The starting design is a nanobody set against the helices and N-terminal stretch of a cyanobacterial protein containing a tetracycline repressor SlmA-like C-terminal domain. All structures and outcomes here are model predictions, untested by experiment.

Target sequence: MVRLSWTGTPLEIAIPELIRAVIAAHAINPRLHQVLNEEIPRSERLQQMQQAEERIAGLLRAYLERWNSRIHPSNLEMTVFILGRTVESLCHSAVIEHPDFVIDSQFEQEVSNLLLSYLVGKPLLNADLKP

Starting nanobody: QVQLVESGGGLVQAGGSLRLSCAASGFTNIFGIMAWYRQAPGKEREWVAAISAATGLTRYADSVKGRFTISRDNAKNTVYLQMNSLKPEDTAVYYCNVFEILADLDADEYWGQGTQVTVSA

Co-folded model of the target and the binder:
């Protein structure tokens, strides 16, 4: 895995740029849009969605390994899984059900805030539930 | 292919100003982060400032806030670092950096060769 120096950039710049890139990939990639509109068999659509999830997870892992001491979640593997699936699922569903969200900068801001709040916010259920 | 060329470094007395430039070529998409890093002799490279290519949002390391300003000229694909009120501790090689996430969600990172800034007492 190539170590990316962007991991030195503050969360408040890096996370929104990742979210913007994922949204743009769904909005301006005609082949991906056609897959979501059922021109390609379901099994191929699932494979492409899994590949996108894996790429998002990879970017998140590279970034969060540097920022581990600043973020609340302590289980990096679980955190990367949760966030990668969340981002891909939201973007995928928006293209199908709310394409107006995909071109709305407020959607990008809301998804970015969701990730930032999870990463730096204190849990309401508390740390005493550690395994 | 993306190439980054820094310029504008030099020798300046404390309290003076310099403006660094980073000319970028070969970009096909501007979803990314443009940043300046610096490395003083015997120290690790450290982040100085960053600007979002898409939104123009900027952030700065605490040591340079209020003295340095990062900016971008979209028409020339050039990133600038205006450095005011320079201190001897700002002496370093300054590197331009671009991080770009592509449409297939692959990521690319580019560095310039660096430009020397020396601040004398």
């Amino acid at each position: 895995m190539v170590r990316l120096s962007w991991t030195g950039t503050p969360l408040e710049i890096a996370i929104p740029e990742l979210i913007r890139a994922v949204i743009a990939a769904h909005a301006i990639n005609p082949r991906l849009h056609q897959v979501l509109n059922e021109e390609i068999p379901r099994s191929e659509r699932l494979q492409q969605m899994q590949q996108a999830e894996e790429r998002i997870a990879g970017l998140l892992r590279a970034y969060l390994e540097r920022w581990n001491s600043r973020i609340h979640p302590s289980n990096l593997e679980m955190t990367v899984f949760i966030l990668g699936r969340t981002v891909e699922s939201l973007c995928h569903s928006a293209v199908i059900e709310h394409p107006d969200f995909v071109i709305d900068s407020q959607f990008e801001q809301e998804v970015s805030n969701l990730l930032l709040s999870y990463l730096v916010g204190k849990p309401l259920l508390n740390a005493d539930l550690k395994p | 292919q993306v190439q980054l060329v820094e310029s504008g470094g030099g020798l300046v007395q404390a309290g003076g100003s310099l403006r660094l430039s980073c000319a970028a070529s070969g970009f096909t998409n501007i979803f990314g982060i443009m940043a300046w890093y610096r490395q003083a002799p015997g120290k690790e490279r450290e982040w100085v400032a960053a600007i979002s290519a898409a939104t123009g949002l900027t952030r700065y390391a605490d040591s340079v806030k209020g003295r340095f300003t990062i900016s971008r000229d979209n028409a020339k694909n050039t990133v600038y670092l205006q450095m005011n009120s320079l201190k001897p501790e700002d002496t370093a090689v300054y590197y331009c950096n671009v991080f770009e996430i592509l449409a297939d969600l692959d990521a690319d990172e580019y560095w310039g060769q660096g430009t020397q800034v020396t601040v004398s007492a």

Numbering runs sequentially along each chain, not by an antibody scheme. The binder's CDR3 loop lays F99 against target L4 and W6, while its I101 and L105 cover a largely nonpolar helical surface. Binder E109 and framework Y37 hydrogen-bond to the target's backbone near S5. CDR1 and CDR2 meet the region around target I13, E17 and R20.

Each variant is built on the best design so far, called the reference, and compared with it.

## F99R

Binder F99 rests its ring on target L4 and W6. What happens with arginine there?

Predicted affinity falls sharply, and the model cannot place the variant reliably. A long, positive side chain probably suits this nonpolar patch poorly. F99 stays.

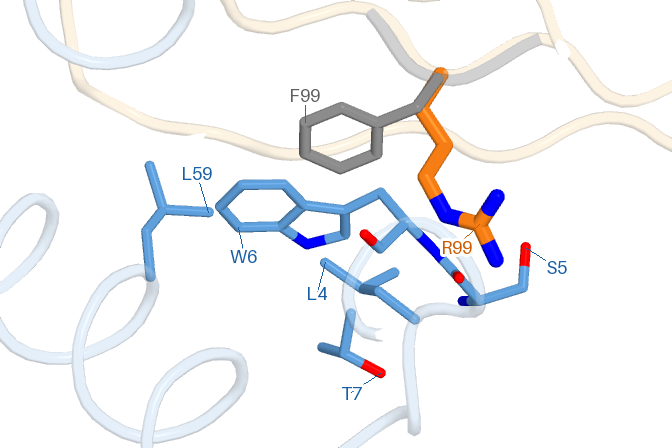
F99R laid onto the reference pose near target L4 and W6, with the old side chain gray, the new one orange and target residues blue. Dashes in these pictures mark polar contacts in a single prediction; the discussion ignores those that don't recur across predictions.

## F31Y and F99D

In CDR1, F31 leans on target R20. What if it becomes tyrosine while F99, beside target L4 and W6, becomes aspartate?

Predicted affinity is about the same, and neither substitution is kept. The binder shifts: Y31 meets target E17, R20, A21 and A24, and D99 forms a salt bridge with target R66. These gains may offset lost contacts, including the hydrogen bond from binder Y37.

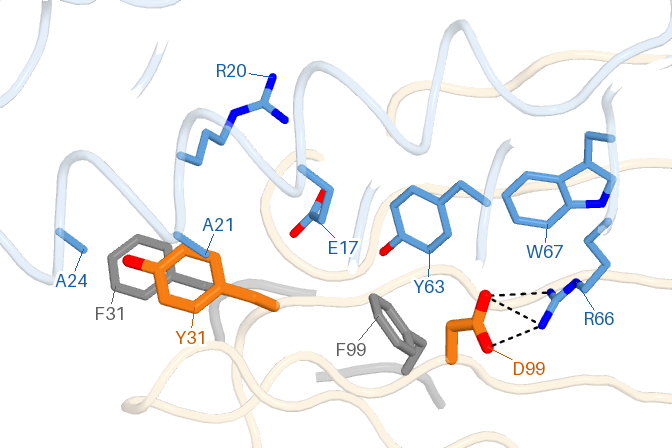
F31Y and F99D, with target E17, R20, A21, A24 and R66.

## L105T

Binder L105 spreads across target V22, A25, A52, R55 and I56. How does the smaller, more polar threonine compare?

The predicted effect is neutral, so leucine remains. Of those partners, threonine keeps only I56, while binder E109 adds contact with target W6. The contacts do not explain why losing so much packing costs so little.

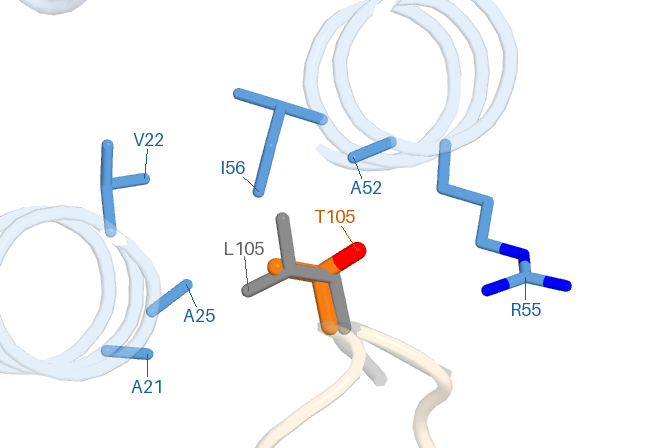
L105T among target V22, A25, A52, R55 and I56.

## A107L

A107 in CDR3 only grazes target L59. What does leucine do here?

By the model, this variant is far more likely to bind, and it becomes the reference. L107 lies against target R3 and W6, where its larger side chain plausibly buries surface that alanine cannot reach. The binder also resettles. Its R45 meets target L4 and its F99 meets target S5 and T9, while CDR1 gives up contacts with target T9, E17 and R20.

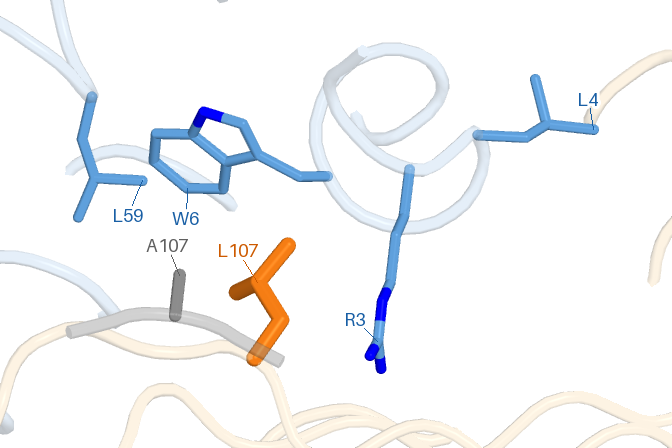
A107L beside target R3, L4, W6 and L59.

## D104S

In this new pose, binder D104 makes only faint contact with target R55. Does serine change anything?

Predicted affinity rises, and D104S is carried forward. S104 hydrogen-bonds to R55 through the backbone, while binder I101 gains contact with target L59 and binder A103 with target A24. The benefit may therefore come from how the whole loop settles.

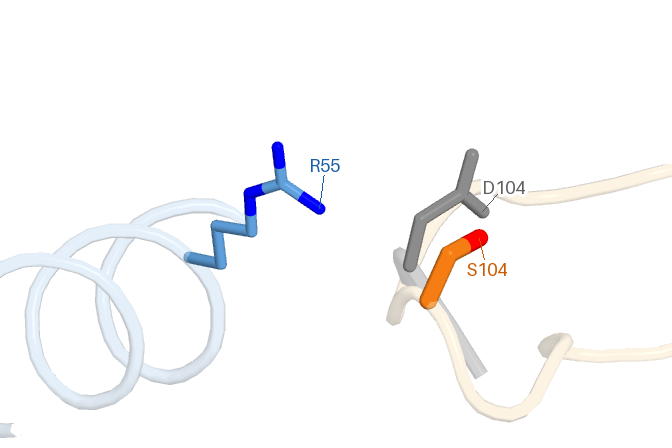
D104S next to target R55.

## S52I and T55I

Neither S52 nor T55 in CDR2 has a lasting contact with the target in the reference. What if both become isoleucine?

The predicted effect is strongly negative, and the pair is dropped. No dependable binding arrangement emerges. Bulkier nonpolar side chains may distort the loop or crowd the interface, though the two substitutions cannot be judged separately.

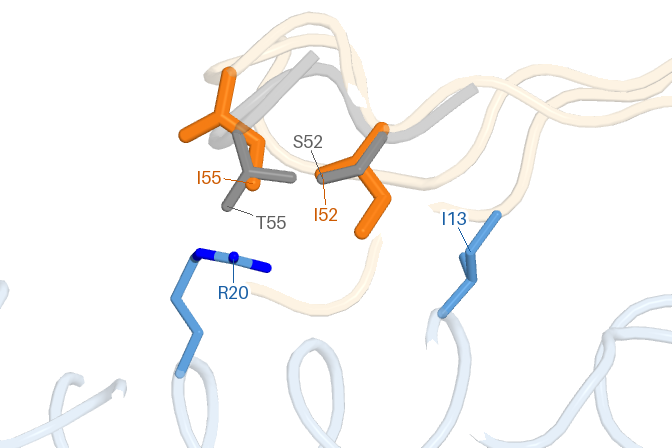
S52I and T55I laid onto the reference pose, with target I13 and R20.

## E100L and L107V

Binder E100 brushes target E17, and binder L107 sits against target R3 and W6. How does the design fare with leucine at 100 and valine at 107?

Predicted affinity is lower, so the reference stands. L100 still only brushes E17, while V107 leaves R3 and W6 for marginal contact with target L4 and L59. Binder Y37 and R45 also let go of L4. Valine's shorter reach is a plausible cause, but E100L may contribute.

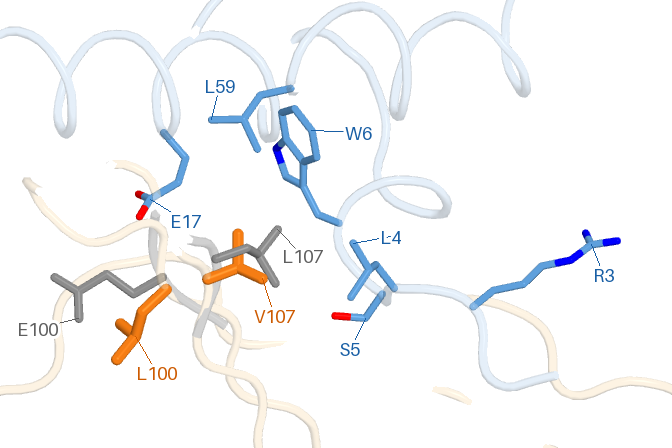
E100L and L107V, with target R3, L4, W6, E17 and L59.

## A50V

A50 in CDR2 just reaches target I13. Does a valine make a difference?

The model finds the variant about as likely to bind, and alanine is retained. V50 does press against target P10 and I13, a reminder that extra nonpolar contact need not improve a design.

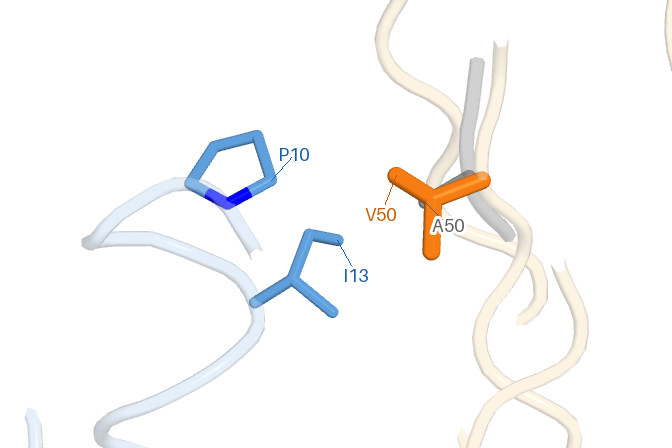
A50V beside target P10 and I13.

## S52E

Binder S52 still has no regular partner on the target. What does glutamate do in its place?

Predicted affinity drops steeply, and serine stays. The model settles on no convincing pose. Repulsion from target E12 or E17 is possible, but since the variant containing S52I also fares badly, limited room may be the simpler explanation.

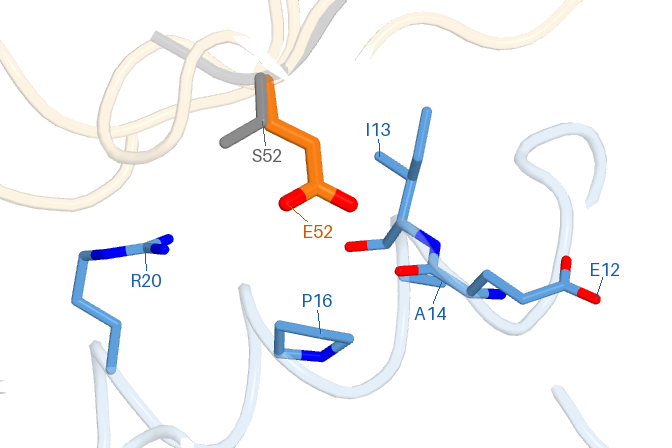
S52E laid onto the reference pose near target E12, I13, P16 and R20.

## F99S and S104D

Binder F99 now covers target S5, W6 and T9, and binder S104 has its backbone hydrogen bond to target R55. What follows if 99 becomes serine and 104 returns to aspartate?

The variant is much less likely to bind, by the model, and is set aside. S99 only skims S5 and W6, although D104 keeps the backbone bond. Binder L105 loses target I56, and binder L107 loses target R3. Undoing D104S probably explains part of the fall, and removing the ring may explain the rest.

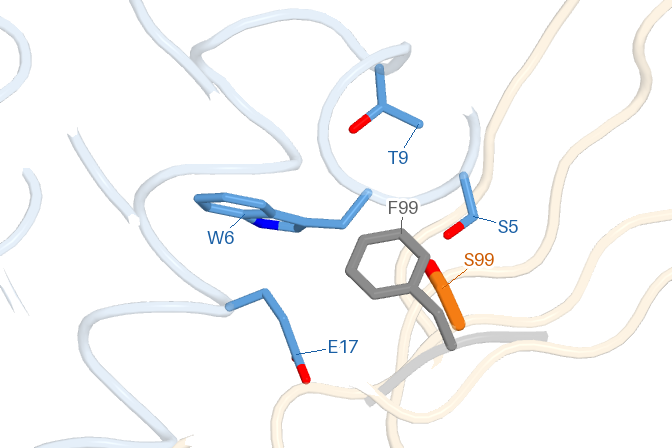
F99S with target S5, W6, T9 and E17.

## L102F

L102 in CDR3 has only a glancing contact with target A21. How does phenylalanine compare?

Predicted affinity is far lower, so leucine is kept. The ring engages A21 no better. Binder A103 gains target A25, but binder Y37, I101 and L105 lose their packing against target L4, L59 and I56, respectively. The harm seems indirect, perhaps through a change in loop shape.

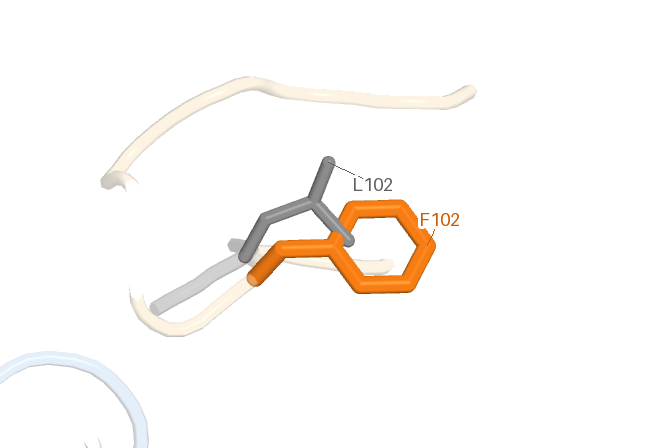
L102F, with no target residue close enough to be drawn.

## N97R

At the base of CDR3, N97 lightly touches target S5. What is the effect of arginine?

The predicted effect is large and negative, and N97 remains. The model gives no trustworthy complex to inspect. Arginine may be too long for this site, or may bring its positive charge too near target R3.

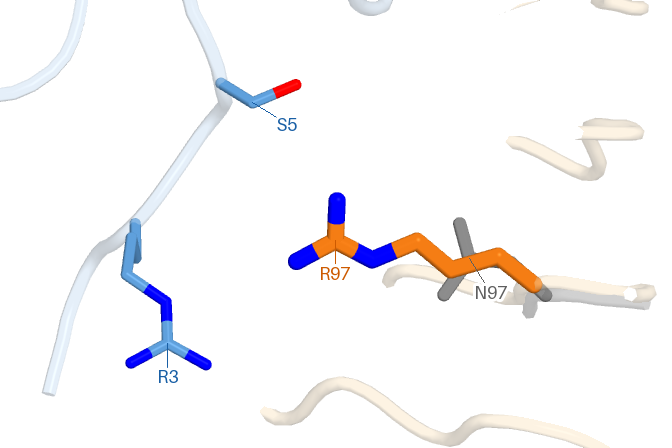
N97R near target R3 and S5.

## A54R and F99W

A54 in CDR2 touches target R20, while binder F99 lies on target S5, W6 and T9. What do arginine at 54 and tryptophan at 99 do together?

Predicted affinity is higher, and both substitutions join the reference. W99 keeps the old ring's contacts, extends to target E17, and hydrogen-bonds to T9 and the backbone of S5. R54 forms a salt bridge with target E108, though it also sits against the like-charged R20. Tryptophan's broad ring and polar NH seem suited to this mixed surface, but either substitution could be responsible for the gain.

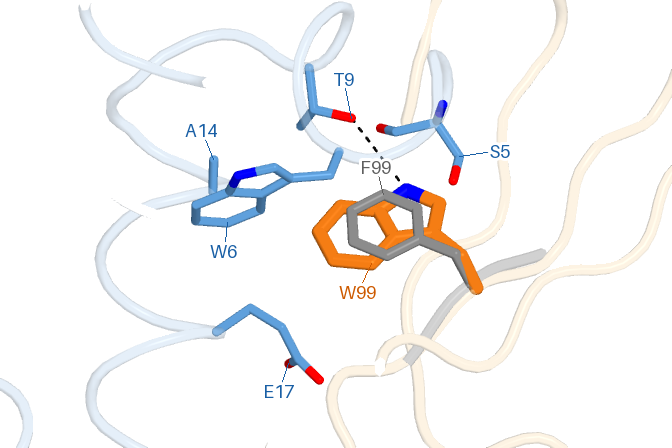
F99W among target S5, W6, T9, A14 and E17.

## E109L

Binder E109 makes a salt bridge with target R3 and a hydrogen bond with target S5. What happens when it becomes leucine?

Predicted affinity falls a long way, and glutamate stays. L109 hardly engages target V2, S5 and W6, and binder Y37 and R45 lose target L4. Leucine can form neither of glutamate's polar interactions, and new contacts elsewhere apparently fail to compensate.

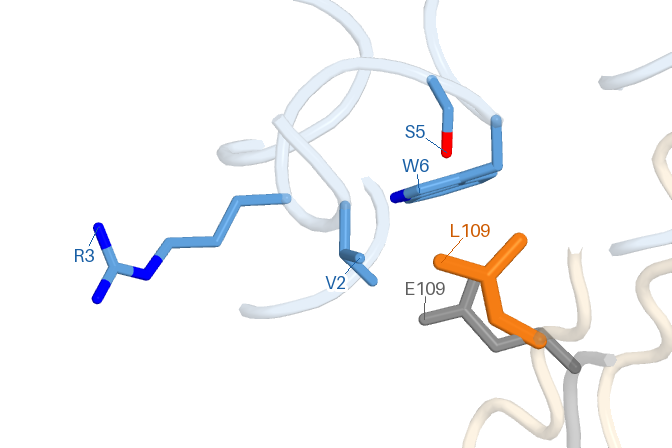
E109L beside target V2, R3, S5 and W6.

## L57I and T58F

In CDR2, L57 lies at the fringe of target E12 and I13, and T58 at the fringe of I13. Do isoleucine at 57 and phenylalanine at 58 matter?

Predicted affinity is essentially unchanged, and the pair is not adopted. I57 has no persistent target contact, F58 stays marginal, and binder I33 loses target E17. These positions probably contribute little to the interface.

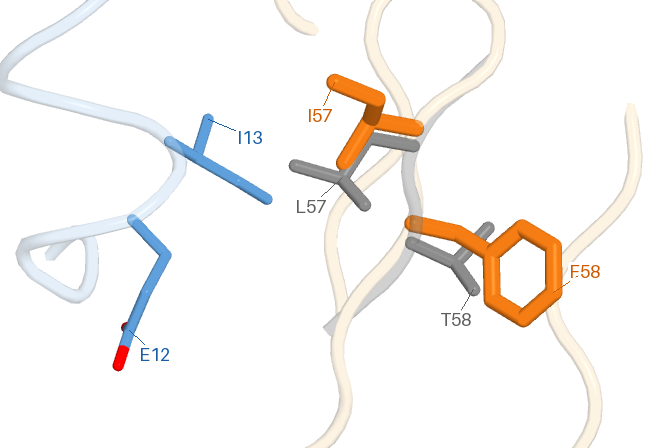
L57I and T58F near target E12 and I13.

## What this target wants

The best design carries A54R, F99W, D104S and A107L. Its interface is confidently modelled, and its predicted affinity is far higher than that of the starting nanobody.

Final nanobody: QVQLVESGGGLVQAGGSLRLSCAASGFTNIFGIMAWYRQAPGKEREWVAAISARTGLTRYADSVKGRFTISRDNAKNTVYLQMNSLKPEDTAVYYCNVWEILASLDLDEYWGQGTQVTVSA

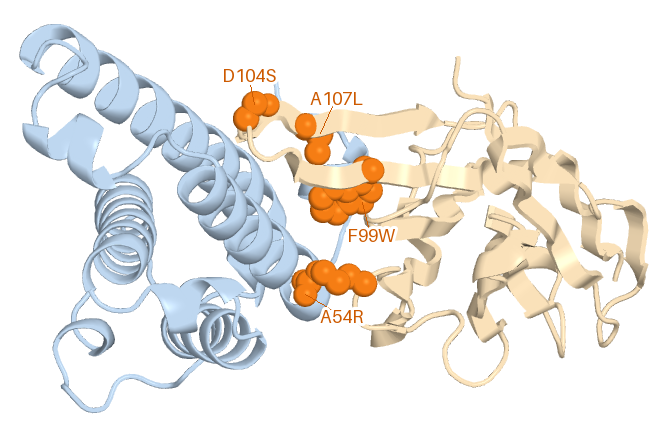
The final complex, with the target pale blue, the binder pale orange and side chains that differ from the start as orange spheres.

The predictions favor a close fit around the target's N-terminal stretch, from R3 to T9. The clearest preferences are leucine at binder 107, against target R3 and W6, and glutamate at binder 109, paired with target R3 and S5. Framework Y37 and R45 support them at target L4. In this pose, a large aromatic appears to suit binder 99. Aspartate is tolerated there, but in a shifted pose and alongside F31Y.

On the helices, binder I101 and L105 provide nonpolar cover, although 105 also accepts threonine. Serine is favored over aspartate at binder 104, possibly for loop shape. Binder R54 reaches target E108, but its value apart from W99 is unknown.

The predictions argue against arginine at binder 97 or 99, leucine at 109 and phenylalanine at 102, and for keeping 52 small. Positions with little target contact are not necessarily free to change: binder 50, 57 and 58 tolerate the substitutions tried, while larger side chains at 52, 97 and 102 sharply lower predicted affinity.